The target, a Flavonifractor plautii phage replication initiation protein of the NGO0469 family: APIEPGAYPARCVGVVDLGIQHNDYNNKDQEKVRLIFELPTERVQGDGEDKPRWLSKPYTASLHEKSTLRHDLDAWRGKPFTKEELAGFDLANVINAPCLLTVVNQESKNGGTYSKIAGISKPMKGMDVPPLENEPIQ

The starting binder, a helical miniprotein of 64 residues: MDFKKLSKSGNFDSIAKEFEQVVLISKIQGSIDDLMEYRELLKEYELSELVKEAEKVIEEIESQ

Here is the predicted structure of the unmutated complex.
């Protein structure tokens, strides 16, 4: 079942390299990654156990100023990248980092509603996001 | 499966690899939201066999 739309505390639990994918629209090869988030307040049953819900979002692995990844990282960091950071930012740095996820619902044509990430931002002041319950994945 | 029909995307190996990862994560964690979203992408690419596989996994997870 989907969760109520709104804002949820979360932590990045993994960054998965999806390799190079060809983009037929612009005829370019682009590296893709998927960032995975753990939402400790939203529970699901997995393997007969109560587990925190995971949601993920795929990105082109680019920090170009117009990229979705750059936009989401800017909001998550609460500050822009410096030139030095752009030259050498390692996405693994966001593993275990807390955030606030904006979650919306999307309807599937197959008759079902699922939750998806609509935005990522820095944690609210005073918010304490619990440690990850799961081992980070790579 | 006849993958000649994927010429529009040019990306079948990459799509299959991502699908496997999304399925694995969904089975382990019981969180199906990403798999449901990925199923919509598979429909856009007309990958009907992978759509059926995704639906089977979703049903398996939801039945727990």
């Amino acid at each position: 079942a989907p969760i109520e739309p709104g804002a949820y505390p979360a932590r990045c639990v993994g960054v998965v390299d999806l390799g190079i994918q060809h983009n037929d629209y612009n005829n370019k090869d682009q590296e893709k990654v998927r960032l995975i988030f753990e939402l400790p307040t939203e529970r699901v049953q997995g393997d007969g156990e109560d587990k925190p819900r995971w949601l993920s979002k795929p990105y082109t692995a680019s920090l170009h100023e117009k990229s979705t990844l750059r936009h989401d990282l800017d909001a998550w960091r609460g500050k822009p990248f410096t030139k030095e950071e752009l030259a050498g930012f390692d996405l693994a740095n966001v593993i275990n980092a807390p955030c606030l996820l904006t979650v919306v619902n999307q309807e599937s044509k197959n008759g079902g509603t699922y939750s998806k990430i609509a935005g990522i931002s820095k944690p609210m002041k005073g918010m304490d996001v619990p440690p990850l319950e799961n081992e980070p994945i790579q | 499966m006849d993958f000649k029909k994927l010429s529009k995307s040019g990306n079948f190996d990459s799509i299959a690899k991502e699908f496997e990862q999304v399925v694995l994560i969904s089975k382990i964690q019981g969180s199906i939201d990403d798999l449901m979203e990925y199923r919509e992408l598979l429909k856009e690419y007309e990958l009907s066999e992978l759509v059926k596989e995704a639906e089977k996994v979703i049903e398996e997870i939801e039945s727990q």

The site lay mostly on the target's strands, where Leu18, Trp54, Leu55 and Tyr114 offered packing surfaces among the basic Arg34, Lys51, Arg53 and Lys116. The binder faced it chiefly with helices 2 and 3. All structures and binding effects were computed, not measured. Each step modified the best design so far, called the parent sequence.

Step 1 combined S31A and Y38R. The binder's loop residue Ser31 had rested against target Trp54 and hydrogen-bonded to its backbone, while Tyr38 in helix 3 had grazed target Arg34. The pair greatly weakened the predicted interaction. No reliable pose emerged, so the cause remained unclear.

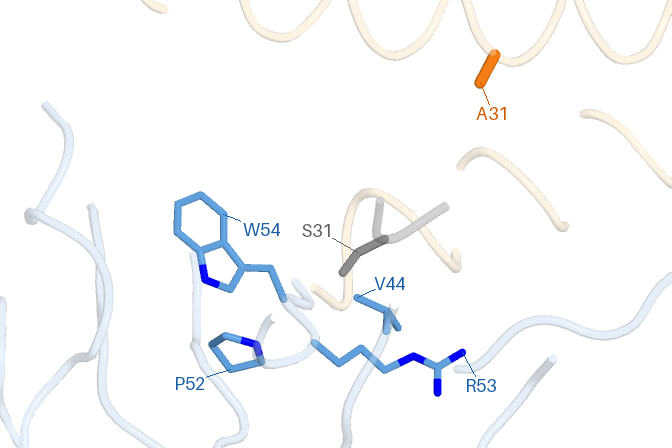
S31A laid onto the parent pose, with the old side chain gray, the new one orange, and target Val44, Pro52, Arg53 and Trp54 blue. The close-ups each come from a single predicted structure, whose polar contacts are dashed; the text follows the consensus of the predictions, so the two can differ.

Step 2 paired N11L, in a loop, with Q29D, in helix 2. Asn11 had hydrogen-bonded to the backbone of target His22, and Gln29 had leaned on target Trp54. The predicted outcome was a loss of affinity. The binder docked differently, with Asp29 engaging target Arg34 and Ser56 and Leu11 finding no lasting partner. The new contacts apparently did not compensate for the old.

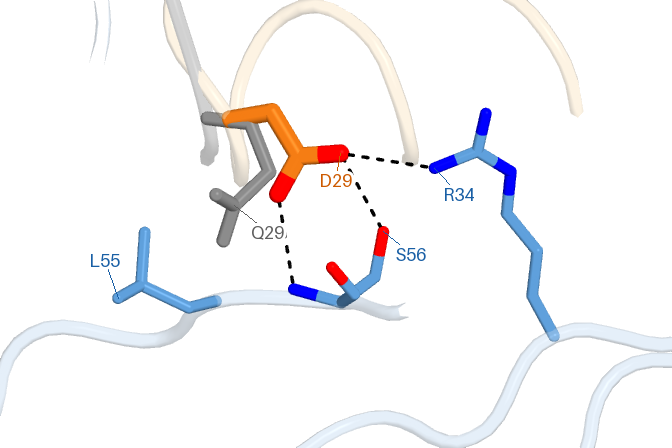
Q29D near target Arg34, Leu55 and Ser56, with the old binder laid onto the new pose.

Step 3 made D34T in helix 3. Asp34 had touched target Leu55 and hydrogen-bonded to both backbone and side chain of target Ser56. In this variant, the binder's modelled hold was far weaker. No dependable pose was found, suggesting that branched, neutral threonine could not reproduce the carboxylate's bonds.

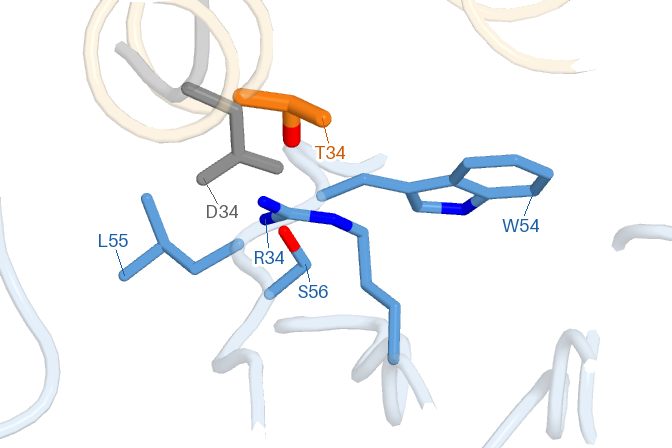
D34T near target Arg34, Trp54, Leu55 and Ser56.

Step 4 made G30D in the loop between helices 2 and 3, where Gly30 had brushed target Val44, Gln45 and Gly46. The calculation suggested much poorer binding. The placement became uncertain, perhaps because this turn needed glycine's small size or backbone freedom.

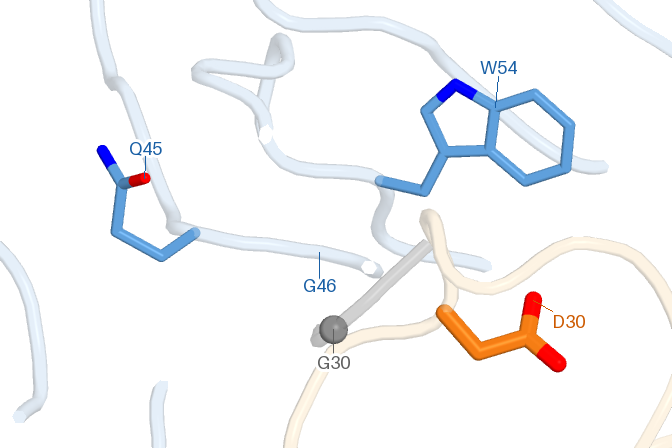
G30D laid onto the parent pose, near target Gln45, Gly46 and Trp54.

Step 5 made Q29R, replacing the glutamine that lay against target Trp54. Predicted binding improved, and the variant became the parent sequence. Arg29 kept that contact, lay along target Lys51, and hydrogen-bonded to target Asn134 and the Pro52 backbone. Its reach and hydrogen-bond donors probably outweighed the nearby like charge.

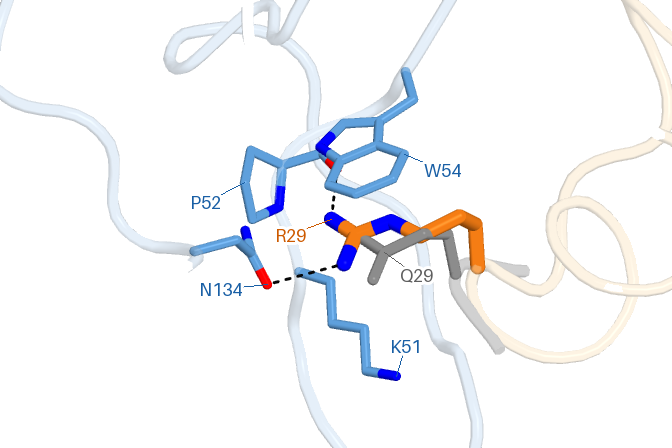
Q29R near target Lys51, Pro52, Trp54 and Asn134.

Step 6 combined S14R in helix 2 with D33S in helix 3. Ser14 had hydrogen-bonded to target Leu18, Ile20 and Gln21. Asp33 had formed a salt bridge with target Arg53 and contacted Leu55 and Ser115. The resulting binder was predicted to grip far less firmly. It had no trustworthy pose, and either crowding at position 14 or loss of the salt bridge could have been responsible.

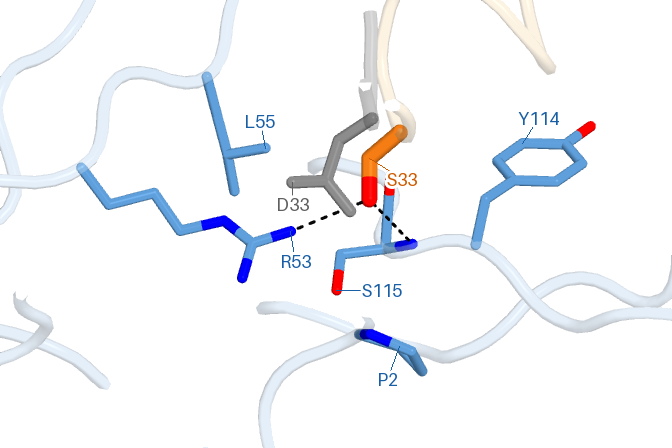
D33S near target Arg53, Leu55 and Ser115.

Step 7 paired V22I in helix 2 with E40D in helix 3. Val22 had touched target Arg34, and Glu40 had hydrogen-bonded to target Ser108 and the Lys109 backbone. The pair strengthened the predicted interaction and was carried forward. Ile22 only skimmed Arg34, while Asp40 kept the glutamate's bonds and added target Asn110. The shorter acid may have fitted this loop better, though neither substitution was tested alone.

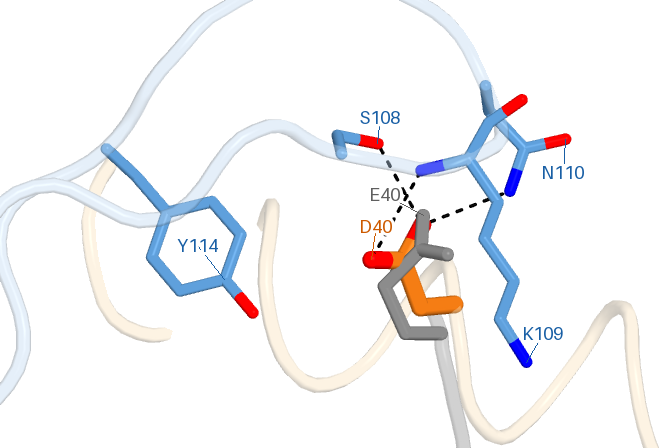
E40D near target Ser108, Lys109 and Asn110.

Step 8 combined K27R in helix 2 with E37F in helix 3. Lys27 had grazed target Asp47, and Glu37 had lain against target Tyr114 while pairing with Lys116. The prediction was a loss of affinity. Arg27 remained peripheral. Phe37 met target Pro58 and Tyr114, but this packing perhaps could not replace the salt bridge.

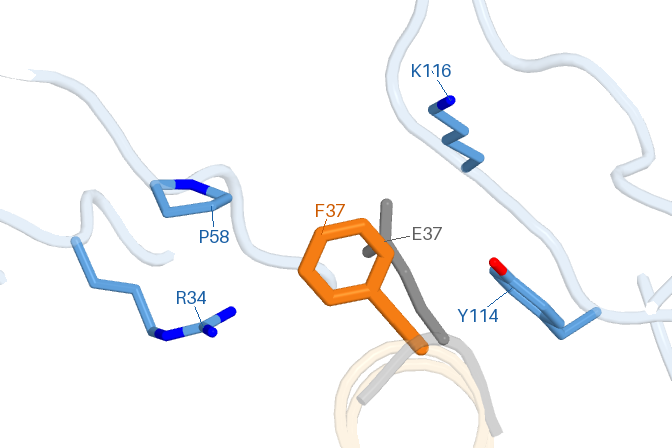
E37F near target Pro58, Tyr114 and Lys116.

Step 9 made E18D in helix 2 and E44N in helix 3. Glu18 had contacted target Leu18, Gln21 and Arg34, and Glu44 had hydrogen-bonded to target Tyr25. In this variant, the computed hold was much weaker. Asp18 kept the Leu18 contact and Arg34 salt bridge but lost Gln21, while Asn44 switched to target Lys109. Shorter reach may have mattered, as may the accompanying loss of binder Glu37's salt bridge.

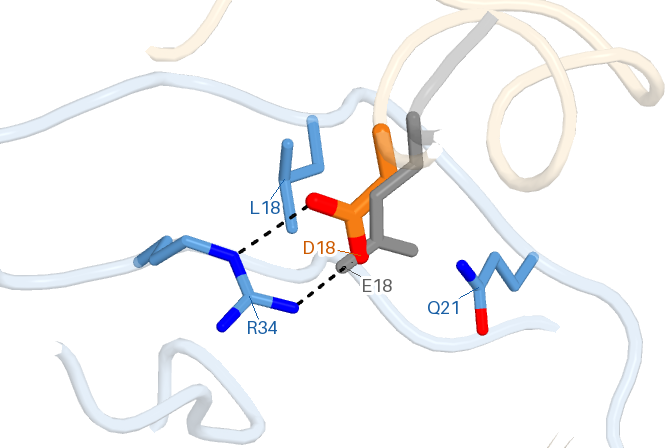
E18D near target Leu18, Gln21 and Arg34.

Step 10 paired S14P with R29F. Ser14 had hydrogen-bonded to target Gln21, and Arg29 to target Pro52 and Asn134. Modelling suggested far poorer binding. Both new residues packed against the target without those bonds, and proline may also have disturbed helix 2.

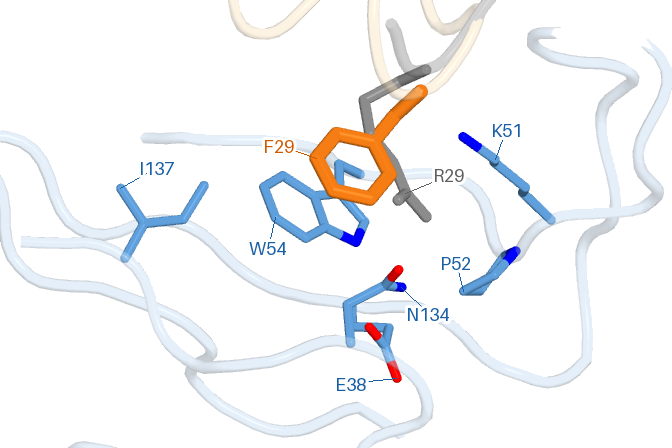
R29F near target Lys51, Pro52, Trp54 and Asn134.

Step 11 combined R29H and D40R. Arg29 had linked target Pro52 and Asn134, and Asp40 had held target Ser108 through Asn110. With these substitutions in the parent sequence, predicted binding declined. His29 kept the packing but not the hydrogen bonds. Arg40 bonded to target Tyr114 instead and sat near target Lys116, which plausibly repelled it.

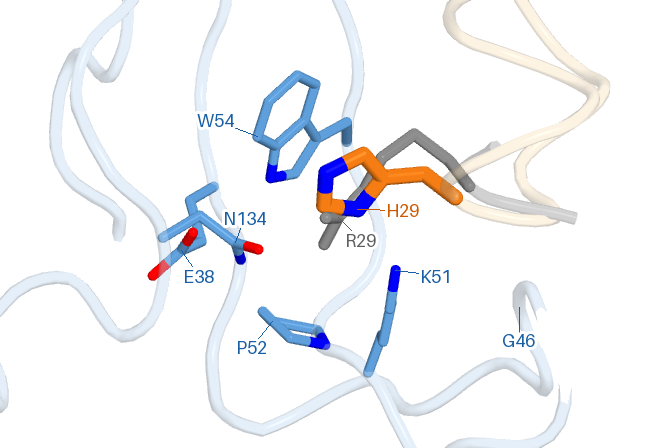
R29H near target Lys51, Pro52, Trp54 and Asn134.

Step 12 made E60K in helix 4, where Glu60 had no lasting target contact. This binder was expected to grip about as firmly, and the parent sequence was retained. Lys60 also found no partner, which probably explained why charge reversal mattered so little.

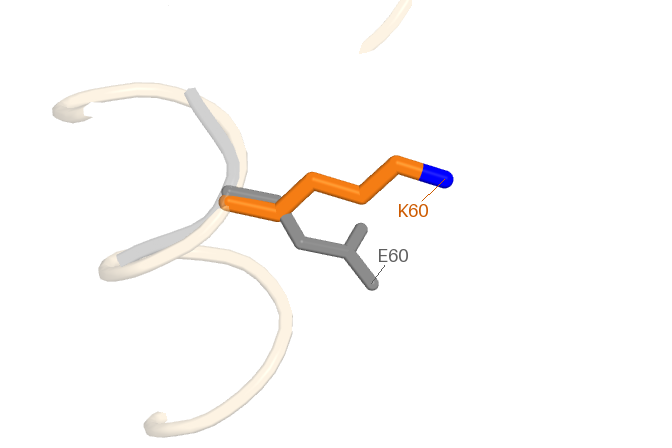
E60K, with no target residue close enough to draw.

Step 13 paired Q21I in helix 2 with I32T in helix 3. Binder Gln21 had brushed target Val16 and Leu18, while Ile32 had no persistent target contact. The pair strengthened the modelled interaction and entered the parent sequence. Ile21 only grazed Val16 and Thr32 stayed off the interface, so the contacts did not explain the gain.

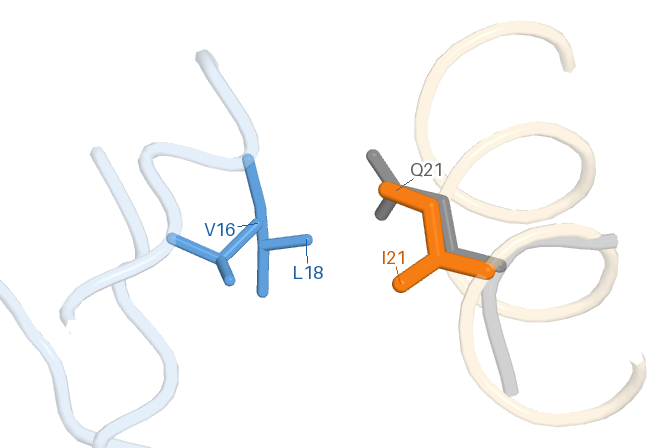
Q21I near target Val16 and Leu18.

Step 14 combined R29K and D33F. Arg29 had bonded to target Pro52 and Asn134, and Asp33 to target Arg53 and Ser115. The predicted outcome was a large loss of affinity. No convincing pose remained. Removing the acid was a plausible cause, but its effect could not be separated from the lysine's.

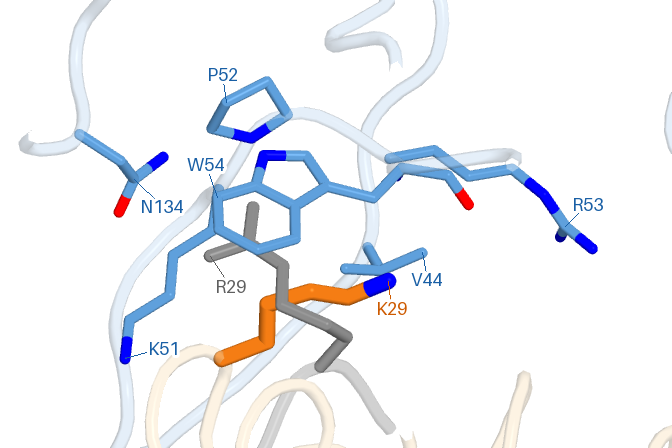
R29K near target Lys51, Pro52, Trp54 and Asn134.

Step 15 made D33G and M36F in helix 3. Asp33 had paired with target Arg53, and Met36 had rested on target Tyr114. In this variant, the predicted hold was far weaker. Phe36 touched target Gly112 and Tyr114, but Gly33 merely skimmed the surface. The missing salt bridge and glycine's poor support for helices may both have contributed.

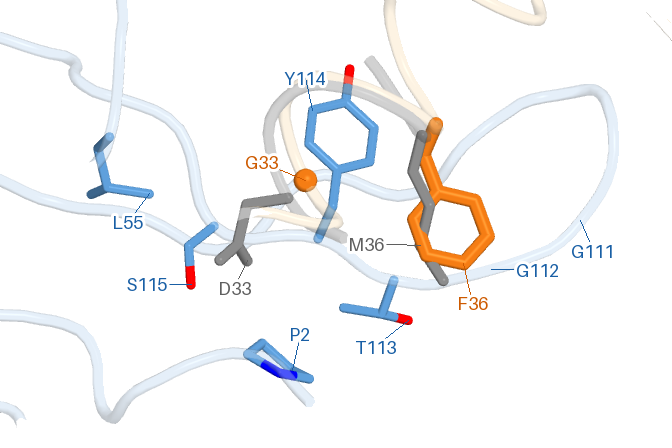
D33G and M36F near target Leu55, Gly112, Tyr114 and Ser115.

Step 16 paired K17R in helix 2 with D40T. Lys17 had lightly touched target Asp17, and Asp40 had hydrogen-bonded to target Ser108 and Lys109. The calculation suggested poorer binding. Arg17 bonded to the backbone of target Asp17, but Thr40 lost steady contact with the target, probably the greater effect.

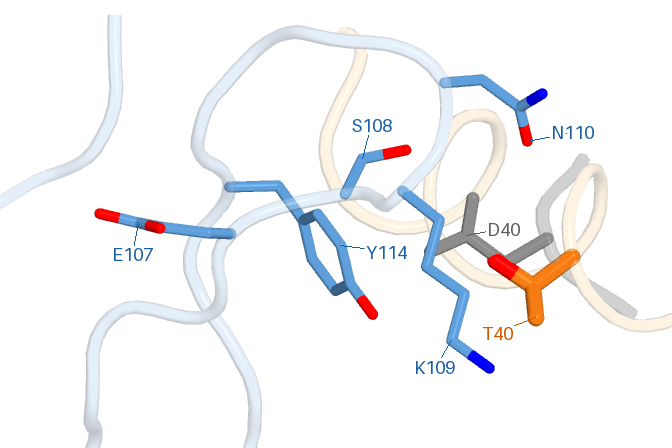
D40T near target Ser108, Lys109 and Asn110.

The best design carried Q21I, V22I, Q29R, I32T and E40D, and was predicted to bind far better than the starting binder: MDFKKLSKSGNFDSIAKEFEIIVLISKIRGSTDDLMEYRDLLKEYELSELVKEAEKVIEEIESQ

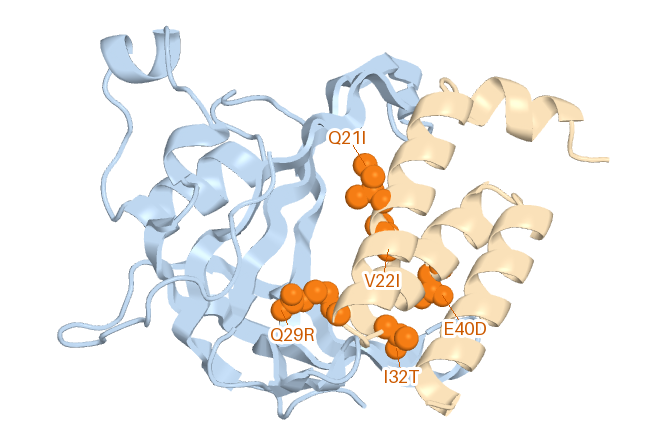
The final complex, with the target pale blue, the binder pale orange and the substituted side chains as orange spheres.

Overall, the predictions favored acidic binder side chains facing this basic, polar site: Glu18 at target Arg34 and Gln21, Asp33 at Arg53, Asp34 at Ser56, Glu37 at Tyr114, and Asp40 at Ser108 and Lys109. They also favored binder Arg29, which combined packing against target Trp54 with hydrogen bonds, and small residues at binder positions 14, 30 and 31. The evidence was cleanest for Arg29, Gly30 and Asp34, each examined by a single substitution. The predictions argued against removing the interface acids, shortening Glu18, putting aspartate in place of Gly30, or trading polar bonds for aromatic packing alone.